The target is a DUF4974 domain-containing protein from Pseudomonadota, or possibly one domain of it.

Target sequence: MHQDPAGNRQDNDPLQPYEEALKTRVPSRNELLAEAKAFSARQRRRKQTLAGGLSVLALGVGLWVADPAWRSEEQRTAVGQSKSLLLADGSRVVLNSATVLQVESRLRSRQIELVEGEATFTVAHGPKPFTVRSQGVSVRDIGTTFNVRSDRRGVSVTVLQGAVAVGNATSPEQRLEAGQQMTSTRSSLGLVQAVDADRAIAWQHGKLRFDGTPLQDVLVDIQRYRTAPIRLADPRVTGLRVSGEFDSQAVEALIDLLPSILPVQVSRRPDGSVEVGAR

Starting binder, a 67-residue minibinder: SEIEELKEKISREAEKLDPELRAFVERVMARIMEAYKNGELDEEPAKMFLYLVLLYVEIQLEEEAEQ

In silico complex, binder last:
């Protein structure tokens, strides 16, 4: 039995409690690795949750700003057919012969793509913007009844009641009011002209009305009511003027009448195509 | 209506969020409901935005639970 006379550490070692506490506080190598793996997994999940939250916010803002179409319906008329529609918003659309529309329900707006042909729009008043687009020309409703015709001459807009704003990618919007018409392209807005707006919608009553209308424009209008092409290559007759009211369902008779009222000849091919030239 | 049921579900779930996030969610939902009632949004787009709000709330609740 030995004794430590002056500093007997066997009985009162002041470091022994520290050694036990330190020993119990130091994890094994395997416990340290497990804690590191658990920490990394928790941090990865937190980063994924944060990214998920930010992604949902970005998607919501993006959808609100981009205002994409969420539903698209095609409406179509055959040659010689006319059709009247009531849209979900209460707007009425009347389609002329050989017309194709895409009705796009957007998240916060109403849009019509007039792919080809002619239609009259009576727009129901509401907070969502209503826009008709064709050939890079946009027609924004301001509370109106208006006619849109899309053909090789461009996009002709005629206002019957109220006002619209017409624009394209290169020009500021221009206001059209009742009794006004504008023919525009993707590259230029035309001049505003005063017109008899009732003539623009005569087709709804089965009529074609011309008032000193150039023959070249008459033939483009007739083309909507027949499948086989009409050709006018002779510059001597393109400016001849036609006046009168004709049955839109009898355009073949109108074609046959042309030599009787103008100095032209009409040649019909076996495939049904027609050539119009000088007599 | 489905819109009102969805609004009520979002409100219940948002009560579990800290007050700052709850206030944000309520403001966003109020804006969507106003747009729907004013006719700026149809029913289906309005439901879509409300589902996004609910999804955001669920993600935020998961984050809070992990802390």
């Amino acid at each position: 039995m030995h004794q430590d006379p002056a500093g007997n550490r066997q009985d009162n070692d002041p470091l022994q409690p520290y050694e036990e506490a330190l020993k119990t506080r130091v994890p094994s190598r395997n416990e340290l690795l497990a804690e590191a793996k658990a920490f990394s997994a928790r941090q990865r999940r937190r980063k994924q949750t944060l990214a998920g939250g930010l992604s949902v916010l970005a998607l919501g803002v993006g959808l609100w700003v981009a205002d994409p179409a969420w539903r698209s319906e095609e409406q179509r008329t055959a040659v010689g057919q006319s059709k009247s529609l009531l849209l979900a918003d209460g707007s009425r659309v009347v389609l002329n012969s050989a017309t194709v529309l895409q009705v796009e329900s957007r998240l916060r707006s109403r849009q019509i793509e007039l792919v080809e042909g002619e239609a009259t729009f009576t727009v129901a008043h509401g907070p969502k913007p209503f826009t008709v687009r064709s050939q890079g020309v946009s027609v924004r409703d301001i509370g109106t009844t208006f006619n849109v015709r899309s053909d090789r001459r461009g996009v002709s807009v005629t206002v019957l009641q109220g006002a619209v704003a017409v624009g394209n990618a290169t020009s500021p919007e221009q206001r059209l009011e009742a009794g006004q018409q504008m023919t525009s392209t993707r590259s230029s807005l035309g001049l505003v002209q005063a017109v008899d707006a009732d003539r623009a919608i005569a087709w709804q009553h089965g009529k074609l009305r011309f008032d000193g209308t150039p023959l070249q424009d008459v033939l483009v209008d007739i083309q909507r009511y027949r499948t086989a092409p009409i050709r006018l290559a002779d510059p001597r007759v393109t400016g001849l003027r036609v006046s009168g009211e004709f049955d839109s369902q009898a355009v073949e008779a109108l074609i046959d009448l042309l030599p009787s009222i103008l100095p032209v000849q009409v040649s019909r091919r076996p495939d049904g195509s027609v050539e119009v030239g000088a007599r | 209506s489905e819109i009102e049921e969805l609004k009520e579900k979002i409100s219940r779930e948002a009560e579990k969020l800290d007050p700052e996030l709850r206030a944000f969610v309520e403001r966003v939902m109020a804006r969507i409901m106003e747009a729907y009632k004013n006719g700026e949004l149809d029913e289906e787009p309005a439901k879509m935005f409300l589902y996004l709000v609910l999804l955001y709330v669920e993600i935020q609740l998961e984050e809070e639970a992990e802390q």

The target's site follows a helical stretch from R42 to W64 and also includes W70 on a strand and L107, R108, P127 and K128 in loops. All structures and binding outcomes here are predicted, not measured. Each design is made from, and compared with, the best so far, called the reference.

## Design 1

Problem: Binder loop residue E40 only grazes target L107, R108, P127 and K128, while E63 in helix 3 rests on target T49 and L50. What does E40R/E63H do?

Solution: The design is predicted to bind far more weakly and has no reliable pose. Arginine may be repelled by target R108 and K128, though histidine could also be responsible.

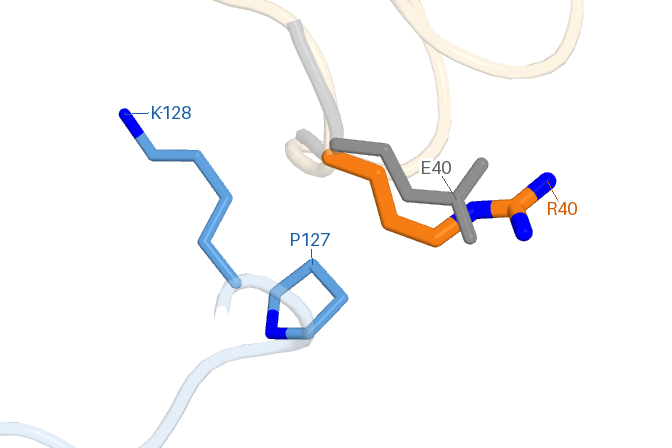
E40R overlaid on the reference pose near target P127 and K128, with the old side chain gray, the new one orange and target residues blue. These views use one predicted model apiece and draw its polar contacts as dashes; the discussion ignores those that don't recur across predictions.

## Design 2

Problem: In binder helix 3, E44 lies against target W70, and Y56 against target G53 and L57. How does E44R/Y56M fare?

Solution: Predicted affinity decreases sharply, and no dependable complex emerges. Glycine leaves a flat patch on a helix, which a ring may cover better than flexible methionine. The charge reversal could matter too.

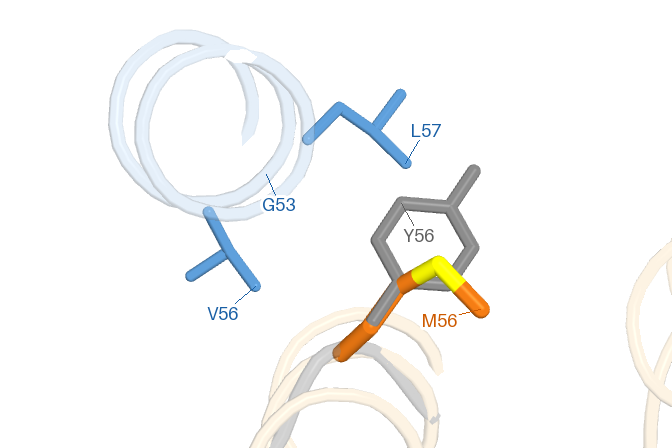
Y56M superimposed on the reference pose, with target G53, V56 and L57.

## Design 3

Problem: Binder E40 skims the target's loops, and P45, early in helix 3, contacts target W70 and L107. What follows from E40Y/P45V?

Solution: This is expected to be a much weaker binder, with uncertain placement. Proline may shape the start of the helix as well as fit against the target, but its effect is not isolated.

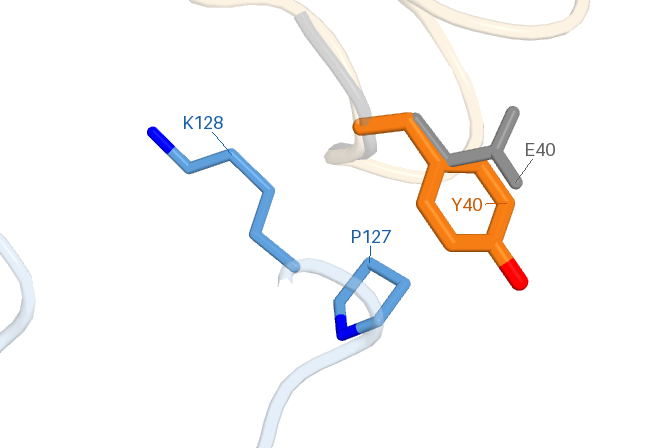
E40Y overlaid on the reference pose beside target P127 and K128.

## Design 4

Problem: Binder Y56 covers target G53 and L57, and E66, late in helix 3, touches target R45. What is the effect of Y56F/E66A?

Solution: The pair is predicted to diminish binding greatly, leaving no trustworthy pose. Phenylalanine keeps the ring, so the loss may come from removing the hydroxyl, the acid beside target R45, or both.

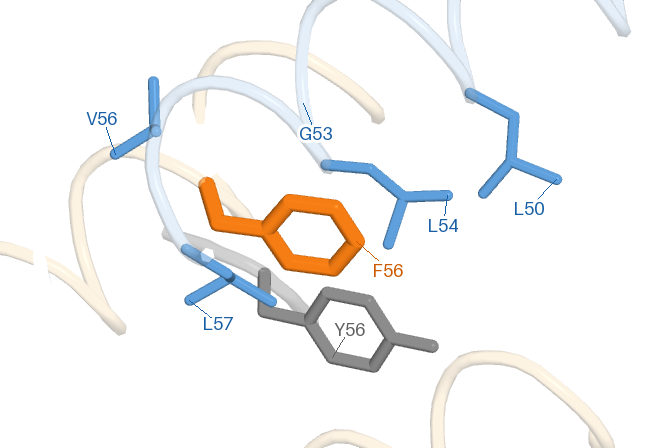
Y56F with target L50, G53, L54, V56 and L57.

## Design 5

Problem: Binder E44 meets target W70, and E63 meets target T49 and L50. How does E44L/E63A compare?

Solution: It is predicted to bind more tightly and becomes the reference. Binder L44 keeps the W70 contact, while A63 stays against T49 and L50 and adds a backbone hydrogen bond to target R46. Leucine probably suits the tryptophan face better than a charged group does, and alanine may let the helices sit closer. Either could supply the gain.

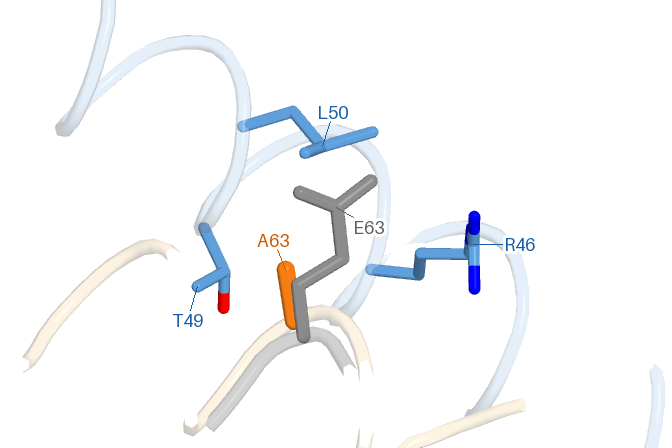
E63A with target R46, T49 and L50.

## Design 6

Problem: In the reference, binder E40 forms a salt bridge with target R108, and L44 leans on target W70. What does E40Y/L44F do?

Solution: Predicted affinity increases, and both changes carry forward. Binder Y40 trades the salt bridge for contact with target P127, and F44 sits on W70. Binder R31 loses target W64, and binder A63 loses target L50. Rings often pack well on proline and tryptophan, which may outweigh those losses. E40Y also appeared in design 3, so P45V or the earlier background likely caused that setback.

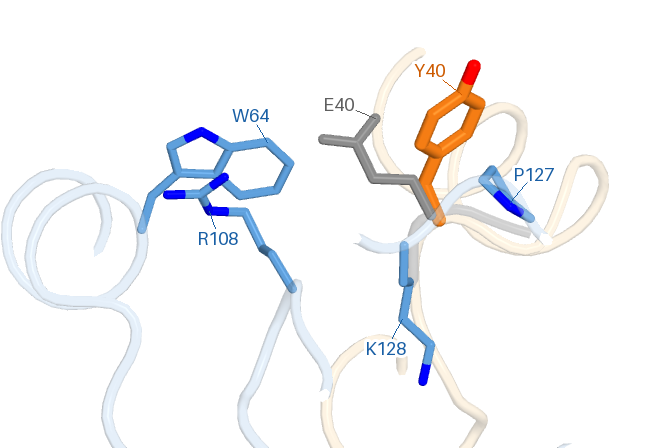
E40Y with target W64, R108, P127 and K128.

## Design 7

Problem: Binder F44 lies on target W70, and L52, midway along helix 3, on target V56. What happens with F44T/L52T?

Solution: The design is expected to be a far weaker binder and cannot be placed with confidence. Threonine is small, polar and less favorable in helices, so it probably covers these hydrophobic partners poorly.

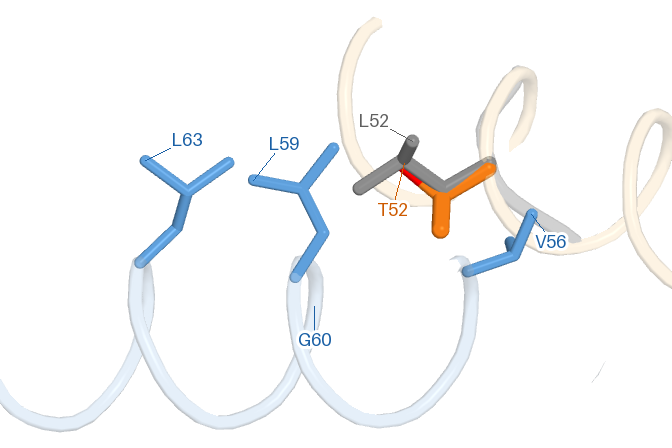
L52T superimposed on the reference pose, with target V56, L59, G60 and L63.

## Design 8

Problem: Binder loop residue D42 forms a salt bridge with target K128. In helix 3, Q60 brushes target G53 and A63 touches target T49. How does D42Q/Q60N/A63S fare?

Solution: Predicted affinity decreases steeply, with no convincing pose. Neutral glutamine cannot keep the salt bridge, and asparagine and serine may destabilize the helix.

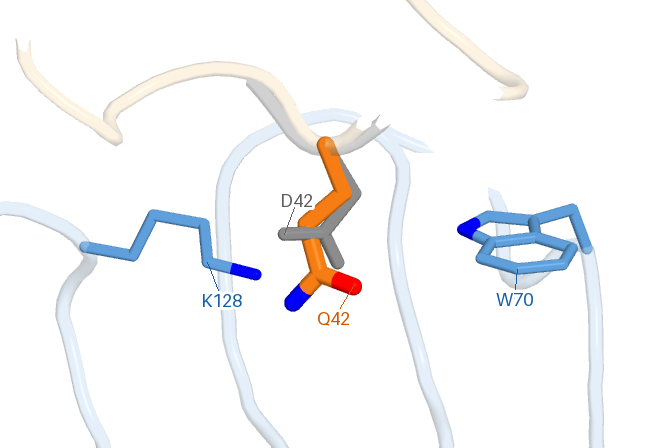
D42Q overlaid on the reference pose near target W70 and K128.

## Design 9

Problem: In the binder's loop, Y40 contacts target P127, L41 contacts target W64, and D42 pairs with target K128. What follows from Y40R/L41N/D42G?

Solution: These changes are predicted to diminish binding severely, and the arrangement becomes unreliable. The loop loses a hydrophobic side chain and an acid while gaining positive charge, probably a poor match for target R108 and K128.

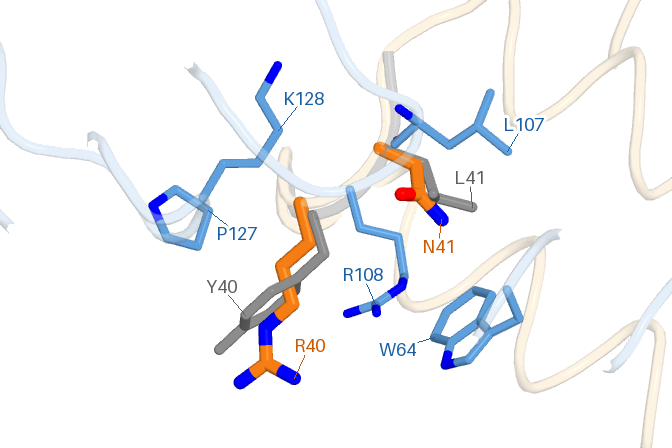
Y40R and L41N overlaid on the reference pose, with target W64, L107, R108, P127 and K128.

## Design 10

Problem: Along binder helix 3, F49 nestles against target L63, W64 and L107, L52 against target V56, and Y56 against target G53 and L57. What does F49I/L52Y/Y56R do?

Solution: It is predicted to bind much more weakly, without a credible pose. Isoleucine may underfill the space at 49, tyrosine may crowd 52, and arginine brings charge to a nonpolar patch.

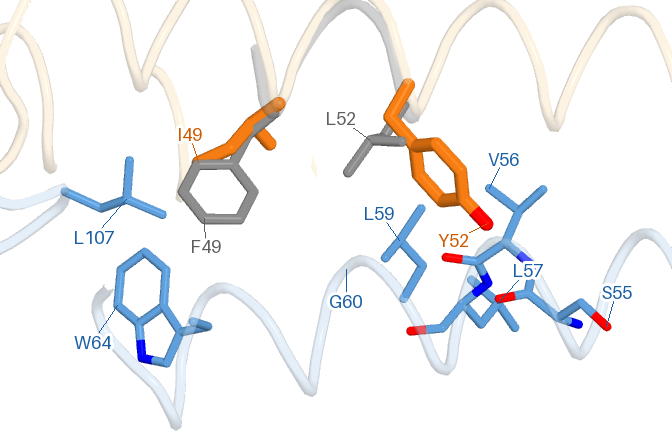
L52Y and F49I superimposed on the reference pose, with target V56, L57, G60, W64 and L107 among the residues drawn.

## Design 11

Problem: Binder Y40 touches target P127, L52 touches target V56, and I59 in helix 3 rests on target T49 and G52. How does Y40E/L52T/I59N compare?

Solution: Predicted affinity decreases. The pose shifts, with binder E40 still on P127, T52 only skimming target V56 and G60, and N59 hydrogen bonding to the backbone of target G53. That bond apparently does not repay the lost hydrophobic packing.

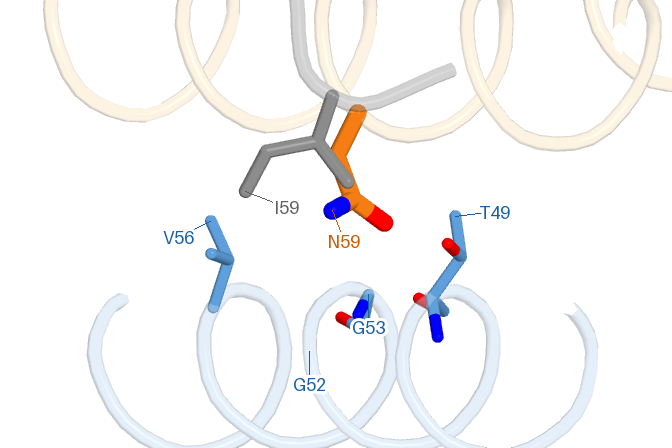
I59N with target T49, G52, G53 and V56.

## Design 12

Problem: Binder Y40 sits on target P127, while A35 in helix 2 and V57 in helix 3 make no lasting target contact. What is the effect of A35D/Y40A/V57A?

Solution: The combination is predicted to boost binding and becomes the reference. Binder A40 still reaches P127, D35 grazes target W64, and A57 has no consistent partner. Binder E62, A63 and E66 gain contacts with target T49, L50 and R46, respectively, while binder L41 loses W64. The helix may settle differently, though the contacts do not reveal which change is responsible. A ring at 40 appears unnecessary.

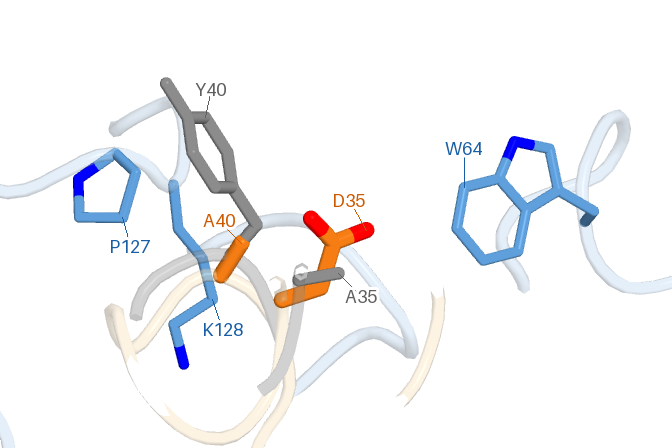
Y40A and A35D with target W64, P127 and K128.

## Design 13

Problem: Binder L41 now contacts target R108, F44 lies on target W70, and F49 meets target L63, W64 and L107. What happens with L41I/F44D/F49Y?

Solution: This is expected to be a much weaker binder, and its position is unresolved. Aspartate likely covers W70 poorly, tyrosine may bury a hydroxyl among nonpolar groups, and isoleucine could alter the loop's fit.

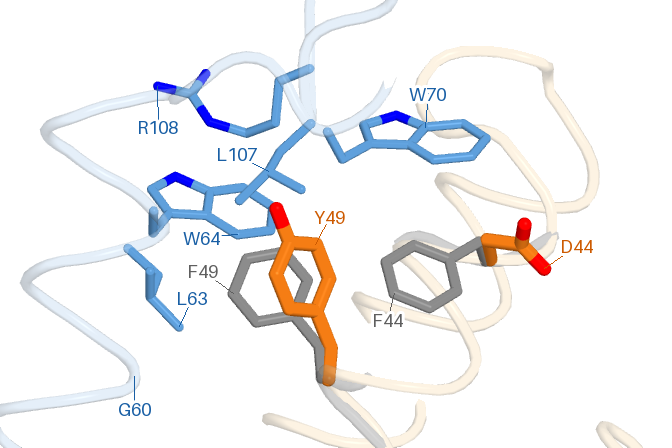
F49Y and F44D overlaid on the reference pose, with target G60, L63, W64, W70, L107 and R108.

## Design 14

Problem: Binder A40 touches target P127, and L52 touches target V56. Binder E66 lies against target R45 and R46, forming a salt bridge with R45. How does A40D/L52M/E66D fare?

Solution: Predicted affinity decreases markedly, and no reliable pose remains. The shorter acid at 66 may fall short of R45, and methionine may lack leucine's fit. Charge at 40 is a less likely cause, since glutamate was tolerated there.

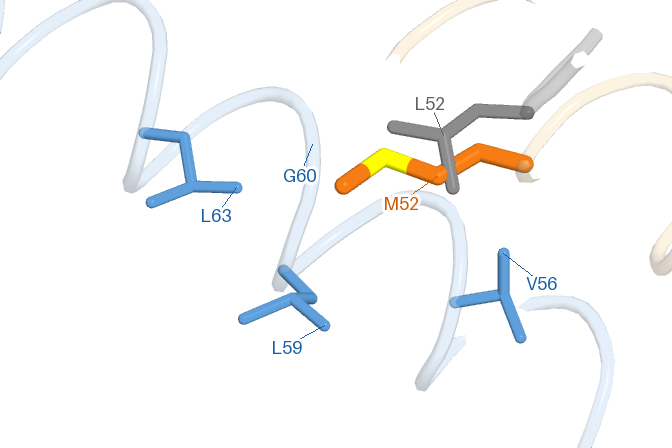
L52M with target V56, L59, G60 and L63.

## What the target favors

Design 12 is the best overall. It carries A35D/E40A/E44F/V57A/E63A relative to the start, is predicted to bind far more tightly, and has a confidently modelled interface.

Final binder: SEIEELKEKISREAEKLDPELRAFVERVMARIMEDYKNGALDEFPAKMFLYLVLLYAEIQLEAEAEQ

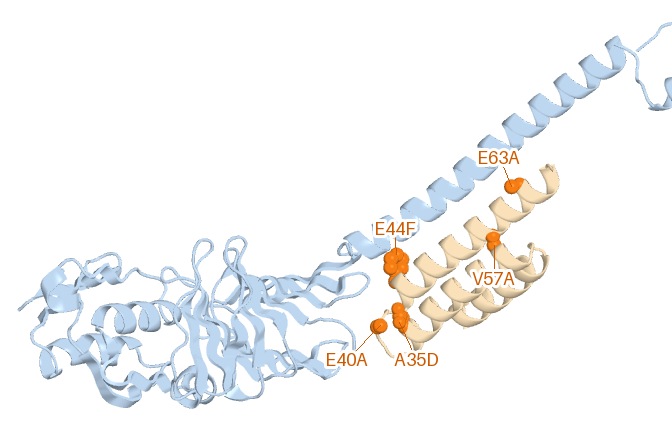
The final complex, with the target pale blue, the binder pale orange and side chains that differ from the start as orange spheres.

The predictions favor a hydrophobic face on binder helix 3. F44 and P45 meet target W70, and M48 and F49 meet target L63 and L107. Binder L52 and L55 cover target V56, while Y56 and I59 fit over the glycine-rich stretch around target G53, with binder F24 joining Y56 at target L57. Alanine serves well at binder positions 40 and 63.

Acids are favored at the ends of this face, with binder D42 pairing with target K128 and binder E66 with target R45.

The predictions argue against arginine at binder position 40, short polar residues at 44, 52 or 59, and loss of either flanking salt bridge. Every design replacing binder L41, P45, F49, L52 or Y56 is also predicted to bind more weakly, even when the swap is conservative. Because changes always come in groups, these preferences remain inferences.